# A nanobody interface with the endonuclease Cas2

Cas2 is a bacterial CRISPR-associated endonuclease that works with Cas1 to acquire new spacers. The site considered here spans helices and adjoining loops rich in charged and polar residues, and the binder was a 113-residue nanobody. All structures and binding effects below were predicted by computation, not measured in a laboratory.

Target sequence: MYAIAYDLNTDAAERHGAWAKIARVLESHGFCRQQGSVFYGDENTSAMTCARAVLELYDKYPWFWEVVRDMRMLRISEQDDLLAIVPNRLRLDQQDAA

Starting nanobody: QVQLQESGGGLVQPGGSLRLSCAASGTIIEDSTMGWYRQAPGKERELVASISSSGYTYYAESVEGRFTISRDNVKNTLYLQMNSLKPEDTAMYYCRDFDSDSWGQGTQVTVSS

Residues are numbered sequentially along each chain, not by an antibody scheme. On the target, the helices contributed Arg24, Glu27, Ser28, His29, Arg52, Glu56 and Lys60, and the loops contributed Gly30, Asp42, Glu43, Asn44, Thr45 and Tyr61. Each design added mutations to the running best, initially the starting nanobody, and was compared with it.

## The three CDRs in the starting complex

R96L/F98D, in CDR3, brought a large predicted loss. Arg96 had formed a salt bridge with the target's Glu27, despite lying near its like-charged Arg24, and Phe98 had rested against the target's Arg24, Glu27 and Ser28. The variant could not be placed reliably. Removing the bridge and exchanging a ring for an acid near Glu27 were both plausible causes.

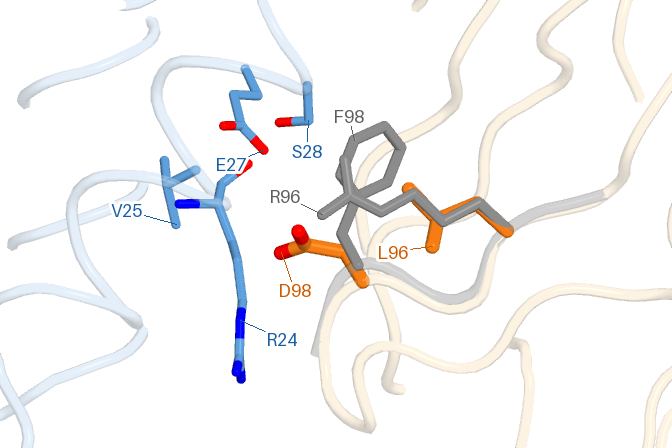
R96L/F98D overlaid on the earlier pose near Arg24, Val25, Glu27 and Ser28, with old side chains gray, new ones orange and target residues blue. Here and below, any dashes link polar atoms that lie close in one sampled model; the discussion ignores those that don't recur across predictions.

I29F, in CDR1, left predicted affinity essentially unchanged. Neither side chain touched the target consistently. Elsewhere, the binder's Leu47 lost contact with the target's Ser28, and its Glu61 approached the target's Glu43. The mutation was not retained.

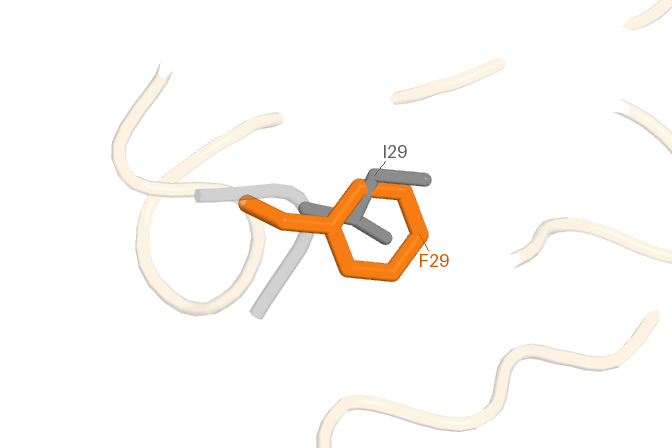
I29F, with no target residue near enough to be drawn.

With Y58S, in CDR2, the modelled interaction became much weaker. Tyr58 had lain across the target's His29 and Gly30 and hydrogen-bonded to its Asp42, whereas the serine variant had no dependable binding geometry. Serine keeps a hydroxyl but is probably too short to cover that surface or reach the acid.

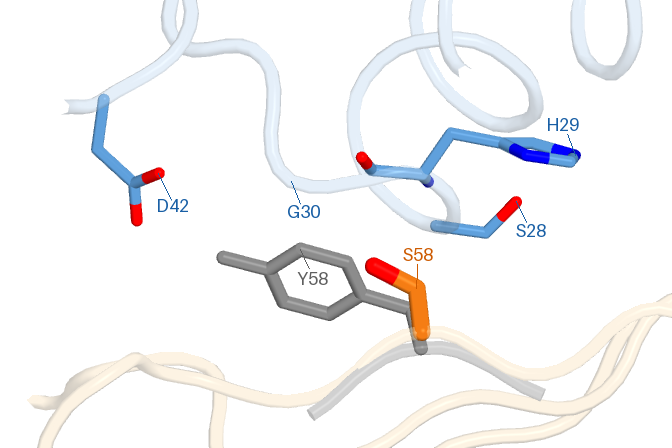
Y58S beside the target's Ser28, His29, Gly30 and Asp42.

S53W/Y58N was predicted to be severely damaging, and its position on the target was uncertain. Ser53 had only grazed the target's Lys60, but tryptophan may have crowded that spot. Asparagine can donate hydrogen bonds, yet lacks the ring that had covered the target's His29 and Gly30.

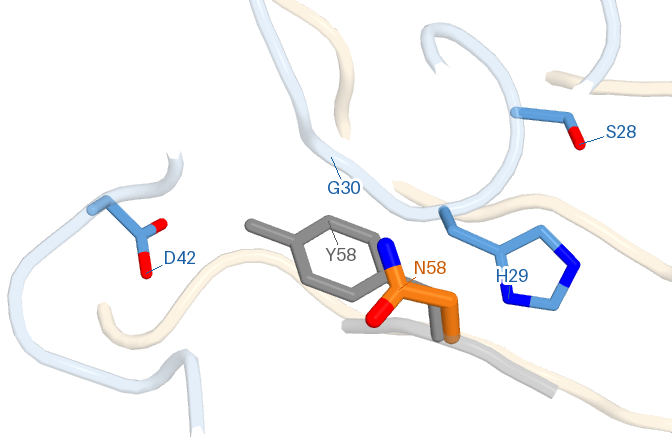
Y58N with the target's Ser28, His29, Gly30 and Asp42.

T33A/S100T produced a predicted gain and became the running best. Thr33 had hydrogen-bonded to the target's Glu56, while Ala33 merely brushed its Ser28. Position 100 lost a faint contact with the target's Arg24. In CDR2, Ser52 now met the target's His29 and hydrogen-bonded to Glu56, which Ser53 also touched.

These additions came at the cost of the contacts from the binder's Leu47 and Glu61 and a hydrogen bond from its Asp99 backbone to the target's Arg24. A smaller residue 33 may have let CDR2 settle closer, although the two mutations were not separated.

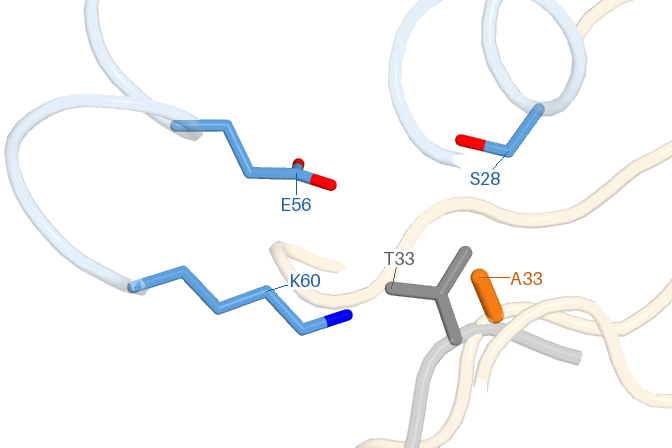
T33A near the target's Ser28, Glu56 and Lys60.

## CDR2 and CDR3 against the target helices

Predicted affinity fell sharply with S52T/D99G, and no reliable complex emerged. Ser52 had engaged the target's His29 and Glu56, and threonine's extra methyl may have fitted poorly there. Glycine, meanwhile, removed the charge behind Asp99's salt bridge to the target's Lys60.

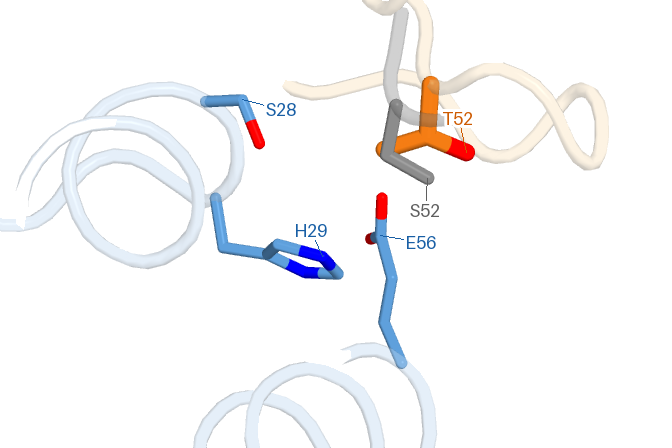
S52T beside the target's Ser28, His29 and Glu56.

Y58S/F98L also gave a large predicted loss, with no well-defined pose. It removed the ring lying against the target's His29, Gly30 and Asp42, and the one against its Glu27 and Ser28. Because Y58S had been so costly alone, this design said little about leucine at position 98.

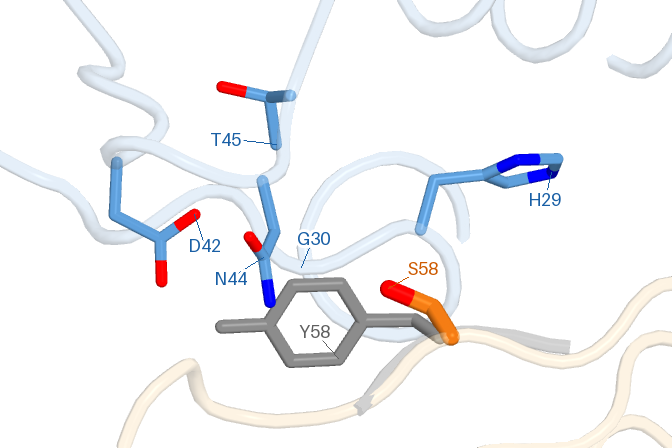
Y58S overlaid on the earlier pose, with the target's His29, Gly30, Asp42, Asn44 and Thr45.

Y56S/Y59S made the modelled interaction far weaker. Tyr56 had leaned on the target's Arg52, which Ser56 hardly reached. Position 59 kept its hydrogen bond to the target's Asn44, since that bond came from the backbone. The binder's Ser52, Ser53 and Ser54 all lost interactions with the target's Glu56, suggesting that one or both tyrosines had helped position the loop.

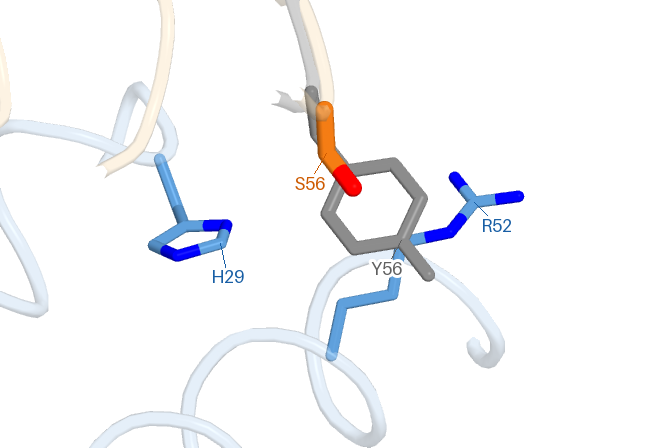
Y56S near the target's His29 and Arg52.

A heavy predicted loss followed S53N/F98A, which left the binding mode unresolved. Ser53 had touched the target's Glu56 and hydrogen-bonded to its Lys60, an arrangement that the larger asparagine might not reproduce. Alanine offered little of the surface that Phe98 had laid over the target's Glu27 and Ser28.

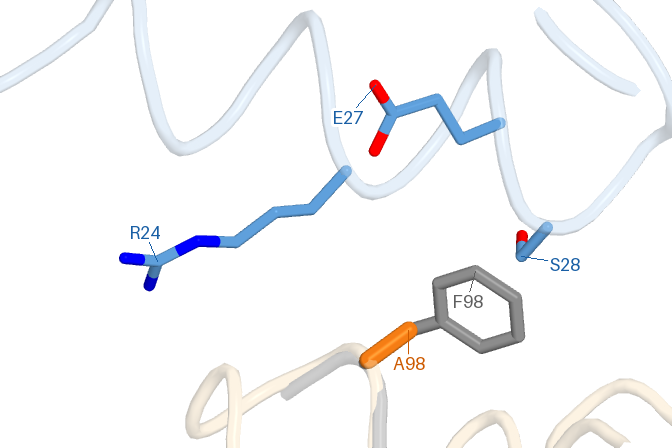
F98A overlaid on the earlier pose, with the target's Arg24, Glu27 and Ser28.

S52G alone decreased predicted affinity. Glycine kept neither serine's contact with the target's His29 nor its hydrogen bond to Glu56. Although the binder's Tyr56 now reached His29, Ser53 lost its hold on the target's Glu56 and Lys60, and Ser54 lost its backbone bond to Glu56. The Ser52 hydroxyl therefore seemed to anchor its neighbours, though glycine's flexibility could also have loosened the loop.

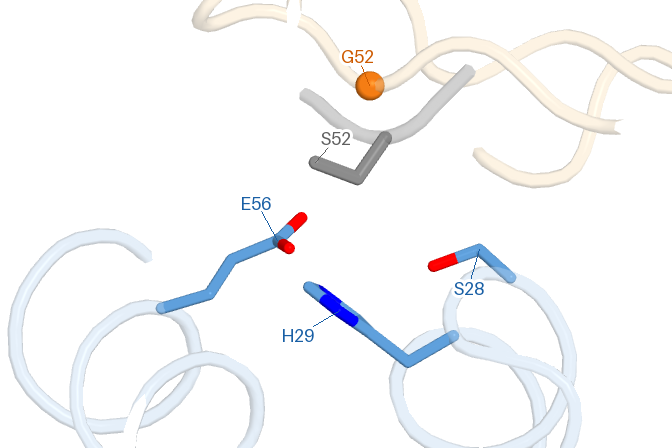
S52G with the target's Ser28, His29 and Glu56.

For S52G/Y56K the predicted loss was large, and the nanobody could not be positioned with confidence. Besides losing the Ser52 contacts, it replaced the ring against the target's Arg52 with a positive charge. As S52G alone had cost less, lysine probably added harm through repulsion or lost packing.

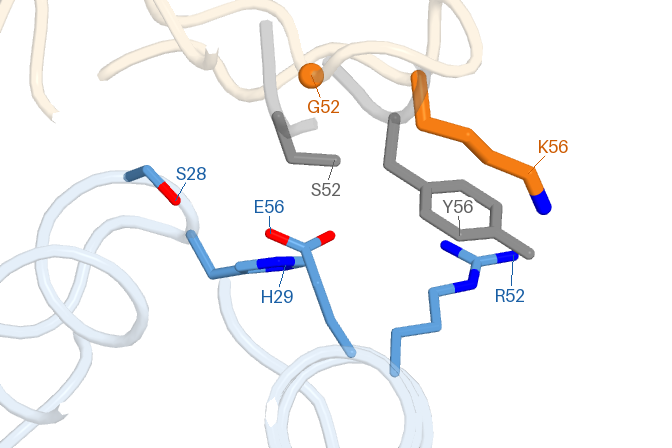
S52G/Y56K overlaid on the earlier pose, with the target's Ser28, His29, Arg52 and Glu56.

## CDR1 and the neighbouring loop contacts

S32N/A33D was predicted to be strongly damaging and yielded no trustworthy pose. Ser32 had made no consistent target contact, and Ala33 only a glancing one with the target's Ser28. Aspartate was the likelier cause, as it added bulk and negative charge near the target's Glu56.

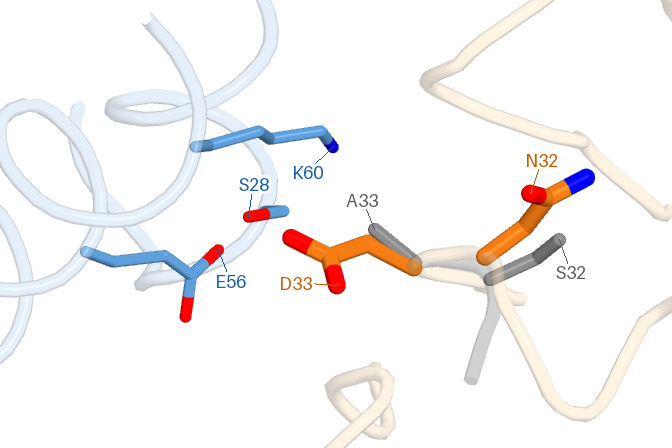
S32N/A33D overlaid on the earlier pose, with the target's Ser28, Glu56 and Lys60.

Under F98P/D101P, predicted affinity dropped steeply and the arrangement of the complex became uncertain. Phe98 had covered the target's Glu27 and Ser28, while Asp101 had lain against its Arg24 and formed a salt bridge with it. Proline supplies neither an aromatic face nor a charge, and may also have distorted CDR3.

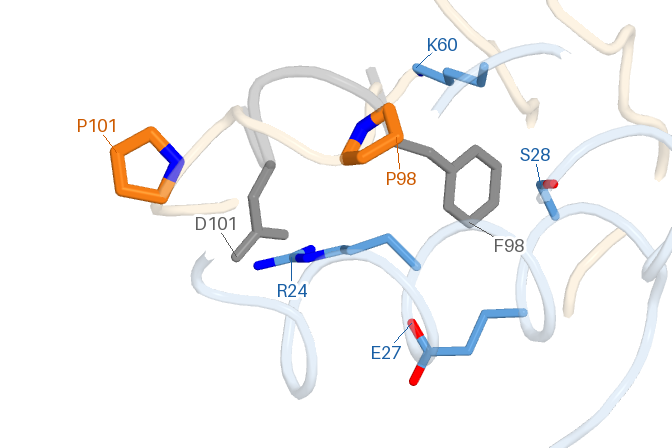
F98P/D101P near the target's Arg24, Glu27, Ser28 and Lys60.

S53R/D99Q greatly weakened the modelled interaction, again without a reliable pose. Both original residues had engaged the target's Lys60, Ser53 by a hydrogen bond and Asp99 by a salt bridge. Arginine could in principle pair with the target's Glu56, but it brought bulk and positive charge beside Lys60 just as glutamine removed the countercharge.

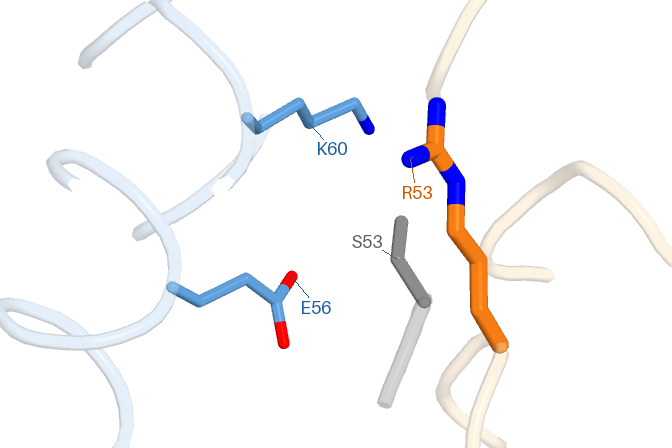
S53R overlaid on the earlier pose, with the target's Glu56 and Lys60.

S32D/Y58H was predicted to be advantageous and was carried forward as the running best. Position 32 still had no stable target contact. His58 preserved tyrosine's packing against the target's His29 and Gly30 and its hydrogen bond to Asp42, while trading packing against Asp42 for contact with Asn44. The binder's Ser53 also gained a hydrogen bond to the target's Glu56. Histidine offers both a flat ring and a hydrogen-bond donor, which may explain its fit, but the gain could not be assigned to either mutation alone.

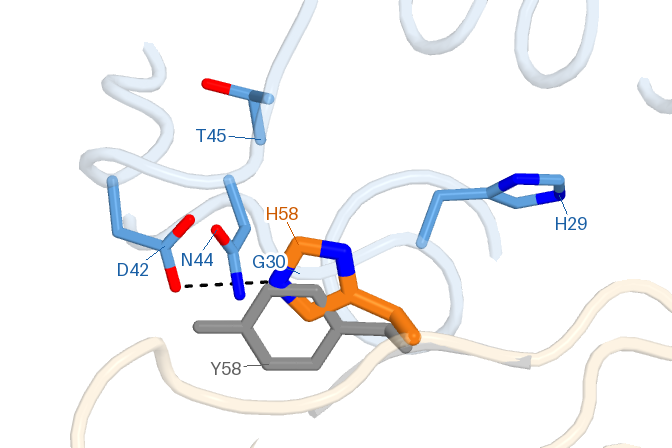
Y58H with the target's His29, Gly30, Asp42, Asn44 and Thr45.

With A33G, predicted affinity increased, and the mutation was kept. Like alanine, glycine only skimmed the target's Ser28. A hydrogen bond to the target's Glu56 shifted from the binder's Ser53 to Ser54. The contacts did not clearly explain the gain, though extra room for CDR2 would be consistent with the results for threonine, alanine and aspartate here.

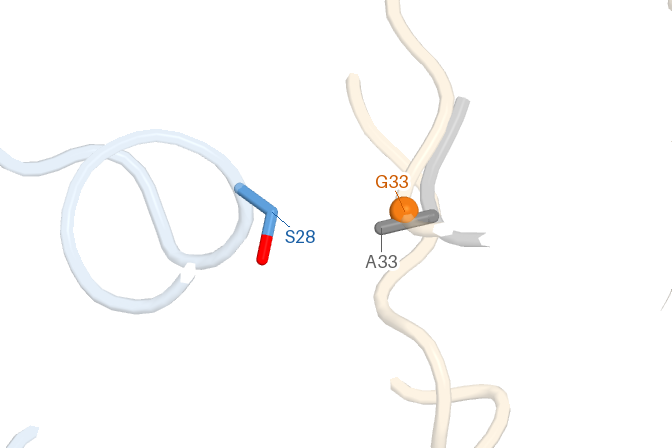
A33G beside the target's Ser28.

## The interface as a whole

The best design overall differed from the start by S32D/T33G/Y58H/S100T. It showed a large predicted gain over the starting nanobody, and its interface was modelled with confidence.

Final nanobody: QVQLQESGGGLVQPGGSLRLSCAASGTIIEDDGMGWYRQAPGKERELVASISSSGYTHYAESVEGRFTISRDNVKNTLYLQMNSLKPEDTAMYYCRDFDTDSWGQGTQVTVSS

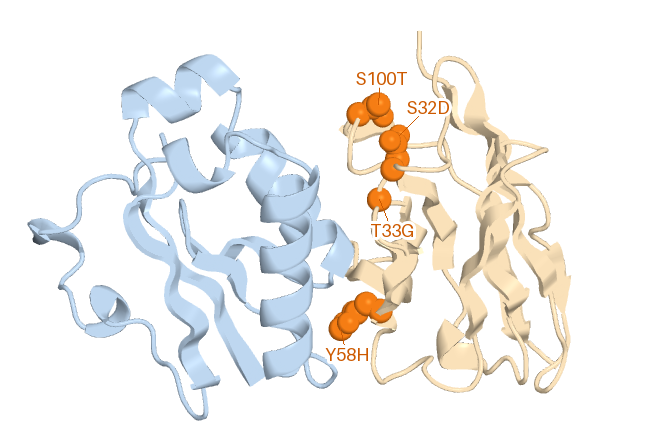
The final complex, with the target pale blue, the binder pale orange and side chains that differ from the start as orange spheres.

The predictions favored a compact, polar CDR2 tip, with the binder's Ser52, Ser53 and Ser54 hydrogen-bonding to the target's Glu56 and Ser53 also engaging its Lys60. Binder position 33 was best kept minimal, and position 58 called for a hydrogen-bonding ring, histidine or tyrosine, reaching across the target's His29 and Gly30 to Asp42. These preferences had direct support from single mutations at positions 33, 52 and 58.

On the less specific evidence of paired mutations, the predictions also favored keeping the binder's Tyr56 against the target's Arg52 and its Phe98 over Glu27 and Ser28. The same held for the CDR3 salt bridges, from Arg96 to the target's Glu27, Asp99 to Lys60 and Asp101 to Arg24. They weighed against removing the interface rings or these charges, enlarging the CDR2 serines, introducing prolines into CDR3, and placing like charges beside the target's Arg52, Glu56 or Lys60.